The target is L-rhamnose mutarotase from Phaeobacter sp. HF9A.

Target sequence: MIQRVGRVIGIKPEGIARYKELHSKPWPEIIERLKERNIQNFSIFLREPENLLFSYWEYTGSDYEADFARNSEDQQSKEWWNITSSLQSPLDSKAKDDWWSPMEQVFFQE

Starting nanobody, numbered sequentially along the chain: QVQLVESGGGLVQAGGSLRLSCAASGSDFNIYLMGWYRQAPGKQRELVAAINLNGSAYYADSVKGRFTLSRDNAKNTVYLQMNSLKPEDTAVYYCNVPYGLAYWGQGTQVTVSS

In silico complex, binder last:
């Protein structure tokens, strides 16, 4: 069963150009980690001038916590996430709280 | 791999200060993003603050200007300095990695009396 995940986070205005550059030529190791975690159809959309990032992905695995329990151990993954997290700005903590704020799916049509 | 242990909670008067510690053990302290979360009775756990390896920090609006994160990579420790504490800061405080560990520790209780 495919889980469809939508999330939103802010992006620092001064980080937008760097964020776009990183994702225009993503490091091969990052793409491999997404596949290993059973993630497909991963898209990120930027909305200016509100400076929001909206992400969508599909999880196809059977044990989400096991697939994600292993925090990234390779040095390139750690560096990639360290860079991207420095460009992002989490939203108000009143939502269900994590770095990216989760969004409720209200419609899906195959 | 990494195991995170919270400490430094306690009972404090409103306006007072506490410093929480999150000590990491295990093979991989270089986790790119470390967060402090809190959960008050009857409420959902919320992200309070987070800091990355470069020292960039996020603070929830409810704690901005009062709480300060810092990171000592040599000691494998992240600190949350909490100043000007209010009764609404009363909660169990947890450290964790955003989107990382599925396991949450016991946390450290912070109680702010008026």
């Amino acid at each position: 069963m495919i889980q469809r995940v939508g999330r939103v986070i802010g992006i620092k205005p001064e980080g937008i150009a760097r964020y776009k550059e990183l994702h225009s030529k993503p490091w091969p190791e990052i793409i491999e980690r997404l596949k290993e975690r059973n993630i497909q159809n991963f898209s990120i959309f930027l909305r200016e001038p509100e400076n929001l990032l909206f992400s969508y992905w599909e999880y196809t695995g059977s044990d989400y916590e096991a697939d994600f329990a292993r925090n990234s151990e390779d040095q390139q993954s750690k560096e990639w996430w360290n860079i991207t997290s420095s460009l992002q700005s989490p939203l108000d903590s009143k939502a269900k709280d994590d770095w990216w704020s989760p969004m409720e799916q209200v419609f899906f049509q195959e | 791999q990494v195991q995170l242990v919270e400490s430094g909670g306690g009972l404090v008067q409103a306006g007072g200060s506490l410093r929480l510690s999150c000590a990491a053990s295990g093979s991989d302290f270089n986790i790119y993003l470390m967060g402090w979360y809190r959960q008050a009775p009857g409420k959902q756990r919320e992200l309070v603050a987070a800091i990355n390896l470069n020292g960039s920090a996020y603070y929830a609006d409810s704690v901005k200007g009062r709480f300060t994160l810092s990171r000592d990579n040599a000691k494998n420790t992240v600190y949350l300095q909490m100043n000007s504490l209010k009764p609404e800061d009363t909660a169990v405080y947890y450290c964790n990695v955003p989107y990382g560990l599925a396991y949450w520790g016991q946390g450290t209780q912070v109680t702010v009396s008026s």

None of these binders has been made or tested, and all structures and binding effects are computed predictions.

The first mutant changes L to G at position 101, a CDR3 residue with no steady target contact. By the model's reckoning, it is a weaker binder than the starting design, which remains the baseline. No reliable pose emerges. Lost contacts cannot explain this, though glycine may loosen the loop.

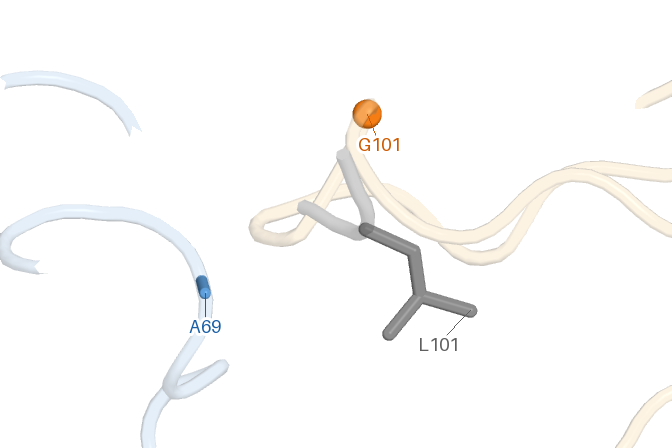
L to G at position 101, overlaid on the earlier pose near target A69, with the old side chain gray, the new orange and target residues blue. Throughout, dashed lines are the polar contacts of just the one model drawn; the discussion ignores those that don't recur across predictions.

In CDR2, S to N at position 56 replaces a serine that only grazes target K12 and S86. This mutant is predicted to gain affinity and becomes the baseline. N56 hydrogen-bonds to target S86, probably because the longer amide reaches a partner that serine could not.

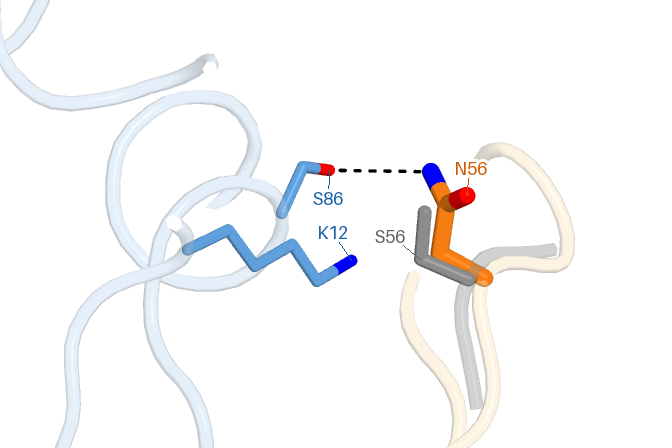
S to N at position 56, with target K12 and S86.

The next mutant combines Y to W at position 58 in CDR2 with Y to D at position 99 in CDR3. Y58 rests on target P90 and W99, while Y99 lies against target R7, D98 and W100 and hydrogen-bonds to the W100 backbone. Predicted binding is stronger, and both changes enter the baseline.

W58 covers the same partners with a larger ring. Binder D99 hydrogen-bonds through its backbone to target R70 and D98, and also bonds to the backbone of target W99 and W100, although binder P98 stops packing on W99. The added bonds may outweigh the nearby negative charge of target D98, but neither change can be credited alone.

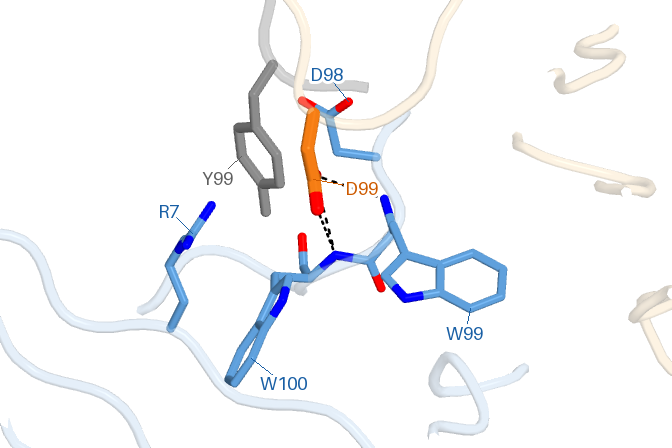
Y to D at position 99, with target R7, D98, W99 and W100.

Y to F at position 32 in CDR1 comes with P to G at position 98 in CDR3. The tyrosine leans on target W81, and the proline just brushes target D98 and W99. Per the model, the pair probably impairs recognition severely, so the baseline stays. F32 contacts target K78 and W81, binder D28 gains a salt bridge to K78, and G98 grazes target R70. However, binder D99 loses its bonds to target D98 and the W99 backbone. Proline's rigidity may have held its neighbor in place, though this pair cannot prove it.

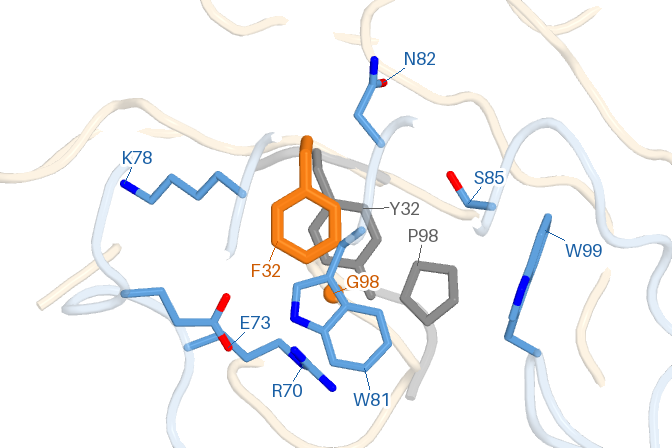
Y to F at position 32 and P to G at position 98, with target R70, K78, W81 and W99.

W to K at position 58 and P to F at position 98 replace the ring lying on target P90 and W99 and the same lightly touching proline. By the model's reckoning, this is a far weaker binder than the baseline. It finds no dependable pose. A charge on a nonpolar patch, a bulky ring in CDR3, or both could be responsible.

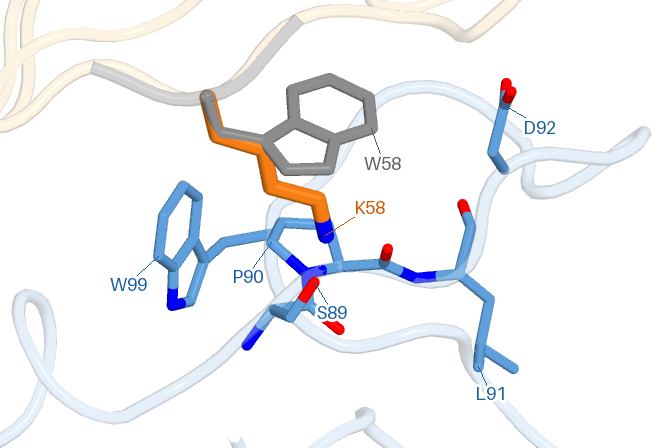
W to K at position 58, overlaid on the earlier pose near target P90 and W99.

P to Y at position 98 alters that proline alone, at the fringe of target D98 and W99. The mutant is expected to lose much of its affinity and is dropped. Again the model cannot place the binder with confidence. Since proline touches so little, its value probably lies in shaping the loop or fitting a tight space.

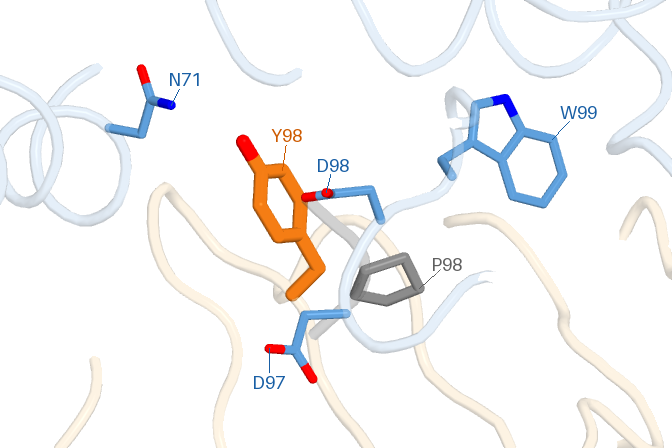
P to Y at position 98, with target D97, D98 and W99.

Y to G at position 32 removes the ring resting on target W81. Computed binding is on par with the baseline, which is kept. G32 only skims target K78, so the ring appears dispensable. This also casts suspicion on position 98 in the earlier mutant containing F32.

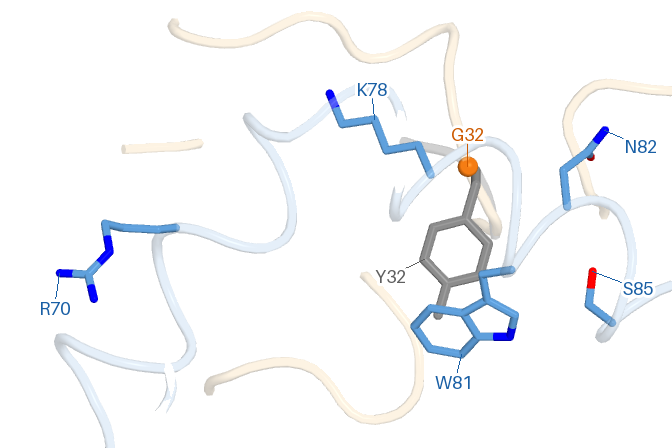
Y to G at position 32, with target K78 and W81.

The next pair is D to N at position 28 in CDR1 and N to T at position 52 in CDR2. D28 grazes target K78, whereas N52 hydrogen-bonds to the target's N82 backbone, S85 and S86. Per the model, the pair probably impairs recognition, and it is set aside. N28 brushes target E73 and K78, and T52 has only faint contact with N82 and S85. Binder N54 and D99 also lose bonds to target N82 and the W99 backbone, respectively. Threonine may be too short for this polar network, although its effect is not isolated.

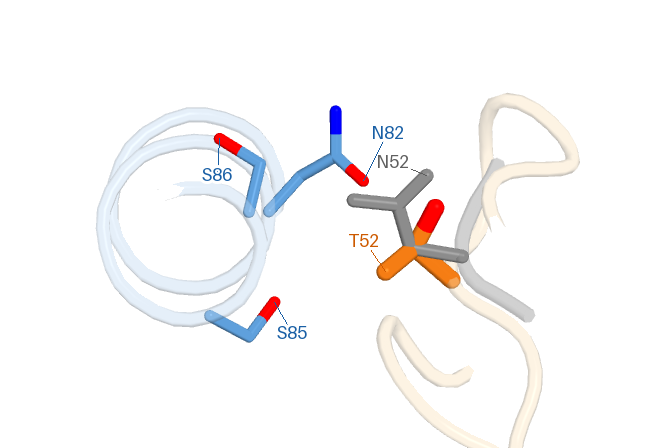
N to T at position 52, with target N82, S85 and S86.

L to G at position 101 returns on the current baseline, where the leucine sits against target A69. By the model's reckoning, it binds about as well as the baseline, which stands. G101 grazes target E65, and binder D99 loses its bond to the target's W99 backbone. This change was costly at the start, so the improved interface may now compensate for it.

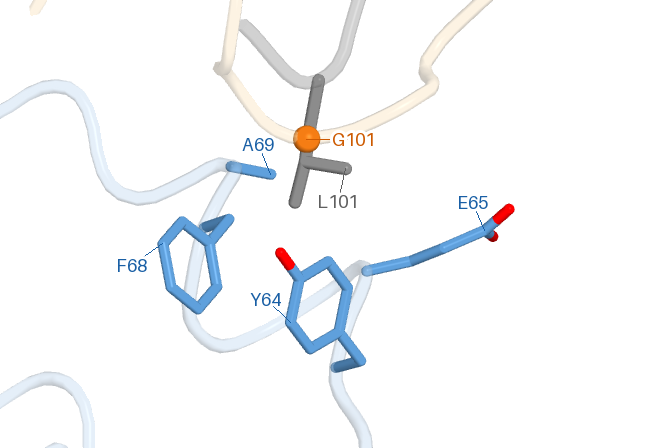
L to G at position 101, with target Y64, E65, F68 and A69.

D to R at position 99 reverses the charge of the residue bonded to target R70, D98, W99 and W100. The mutant is predicted to lose affinity sharply and is discarded. R99 lies against target W81, near the positive R37, with the old bonds gone, and binder N52 loses its bond to target S86. Arginine seems too long or unsuitably charged for aspartate's site, despite the acidic target D98 nearby.

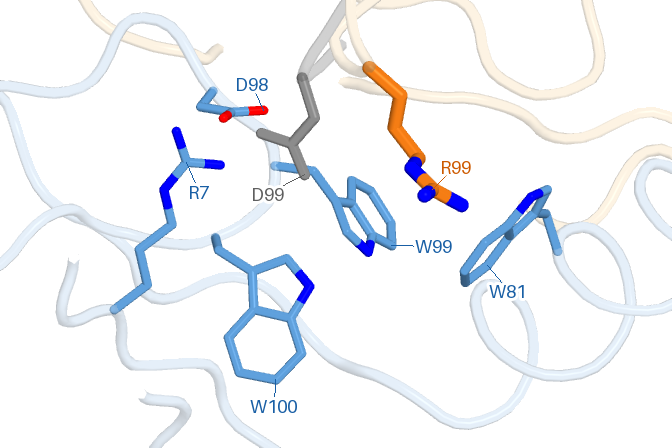
D to R at position 99, with target R7, W81, D98, W99 and W100.

A to V at position 50 enlarges a CDR2 residue touching target W99. Modelled binding is weaker, leaving the baseline in place. V50 still meets W99, and binder Y32, L47 and A102 gain packing, but binder N52 loses its bonds to target N82, S85 and S86. The extra bulk probably shifts CDR2 away from its polar partners.

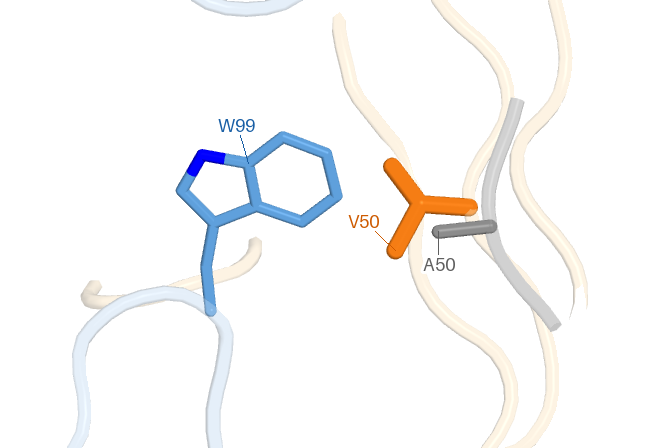
A to V at position 50, with target W99.

D to P at position 99 again replaces the aspartate bonded to target R70, D98, W99 and W100. Per the model, this probably impairs recognition, and it is not kept. P99 merely brushes target R7 and D98. Proline has neither a carboxylate nor a backbone NH, which plausibly explains the missing bonds.

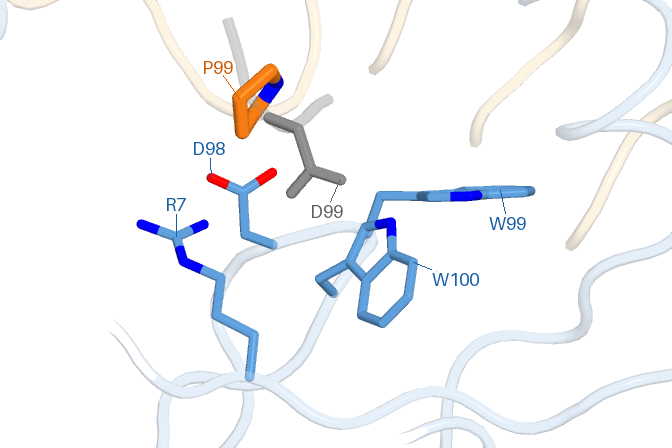
D to P at position 99, with target R7, D98, W99 and W100.

N to E at position 30 in CDR1 accompanies N to Y at position 52. N30 skims target K78, while N52 bonds to target N82, S85 and S86. By the model's reckoning, the mutant is a much weaker binder than the baseline. No convincing pose results. A large ring crowding the polar site is a reasonable suspect, but E30 may contribute.

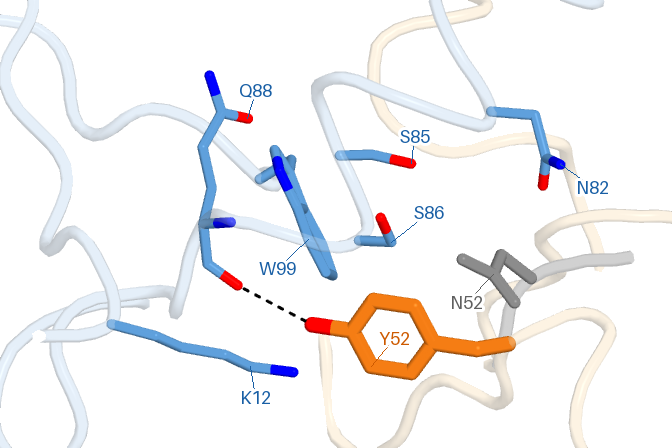
N to Y at position 52, with target N82, S85 and S86.

N to E at position 30, beside target K78, is now paired with L to Y at position 33, a CDR1 leucine resting on target W99. This mutant is expected to lose affinity, so neither change is retained. E30 forms a salt bridge with K78, and binder Y32 and L47 gain packing. Yet Y33 holds no steady contact, and binder N54 loses its bond to target N82. These losses apparently outweigh the gains.

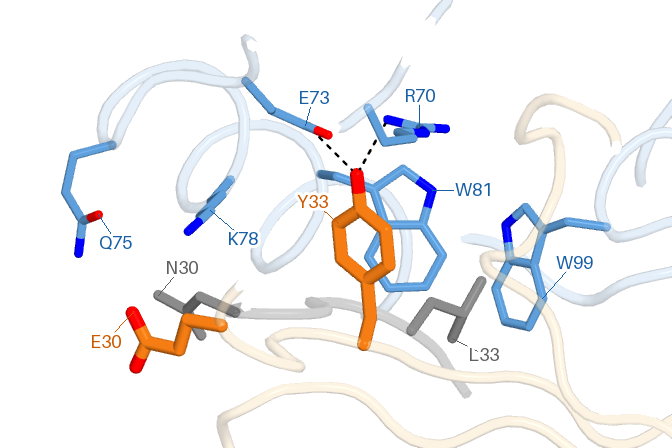
L to Y at position 33 and N to E at position 30, with target K78, W81 and W99.

N to S at position 54 shortens a CDR2 side chain that hydrogen-bonds to target N82. Predicted binding is stronger, making this the baseline. S54 keeps a side-chain bond to N82 and adds one from its backbone, perhaps because the smaller residue lets the loop approach more closely.

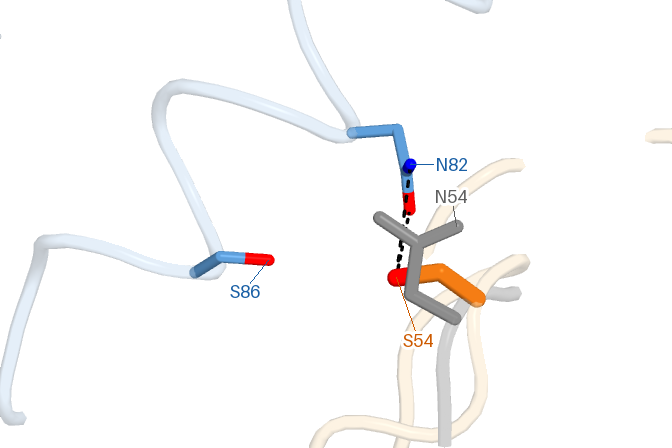
N to S at position 54, with target N82 and S86.

Y to A at position 32 trims the ring on target W81. Per the model, this probably leaves recognition intact, and the baseline is unchanged. A32 touches target K78 and W81, and binder L33 gains contact with W81 and S85, while binder N30 leaves K78. Modest repacking seems to make up for the ring.

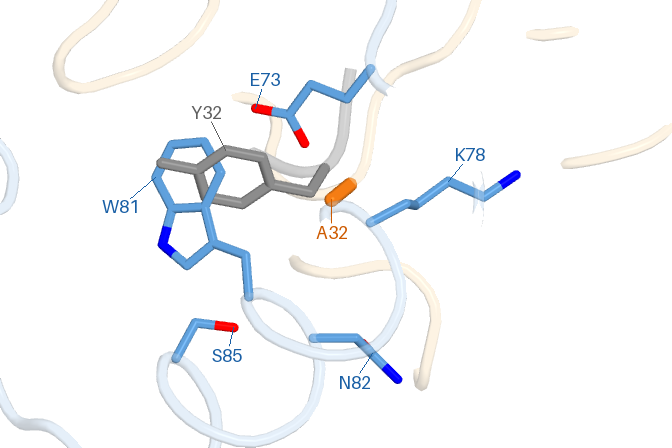
Y to A at position 32, with target K78, W81 and S85.

N to R at position 30 comes with S to H at position 54. N30 now rests on target K78, and S54 bonds to target N82 through side chain and backbone. By the model's reckoning, this is a far weaker binder, and it is dropped. R30 barely reaches K78, while H54 packs against and bonds to N82 but lacks the backbone bond. Charge repulsion at position 30 and bulk at position 54 are both plausible causes.

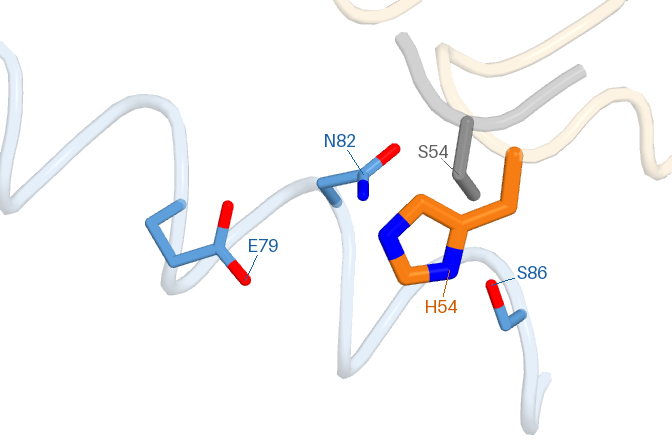
S to H at position 54, with target E79, N82 and S86.

The best design carries N to S at position 54, S to N at position 56, Y to W at position 58 and Y to D at position 99. It is predicted to bind far better than the start, with a confidently modelled interface.

Final sequence: QVQLVESGGGLVQAGGSLRLSCAASGSDFNIYLMGWYRQAPGKQRELVAAINLSGNAWYADSVKGRFTLSRDNAKNTVYLQMNSLKPEDTAVYYCNVPDGLAYWGQGTQVTVSS

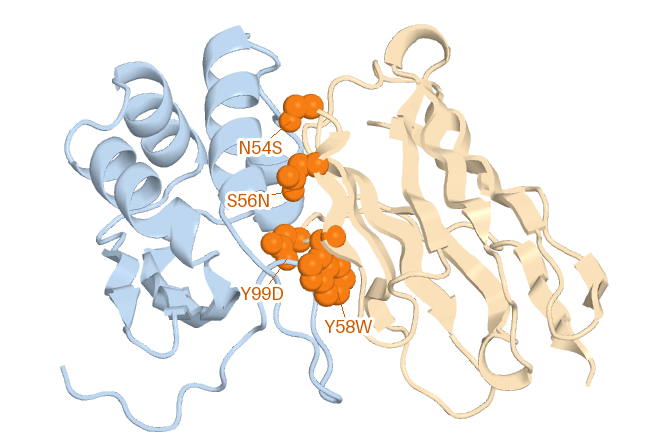
The final complex, with the target pale blue, the binder pale orange and the changed side chains as orange spheres.

The predictions favor a binder that surrounds target W99 with nonpolar side chains: L33, L47, a small A50 and an aromatic W58, which also covers target P90. Along the target's N82, S85 and S86, they favor compact hydrogen-bonding residues, namely N52, S54 and N56, the last also reaching target K12. In CDR3 they favor P98 followed by D99, which in the final model bonds to the backbone of target W99 and W100 and forms a salt bridge with target R7.

Position 32 tolerates small residues, and position 101 tolerates glycine only in the improved background. The predictions argue against extra bulk at position 50, replacing P98, and arginine or proline at position 99. Large residues at positions 33, 52 and 54 and lysine at position 58 also look unfavorable, though these appeared only in pairs. A new salt bridge to target K78 does not appear to repay disturbing the central contacts.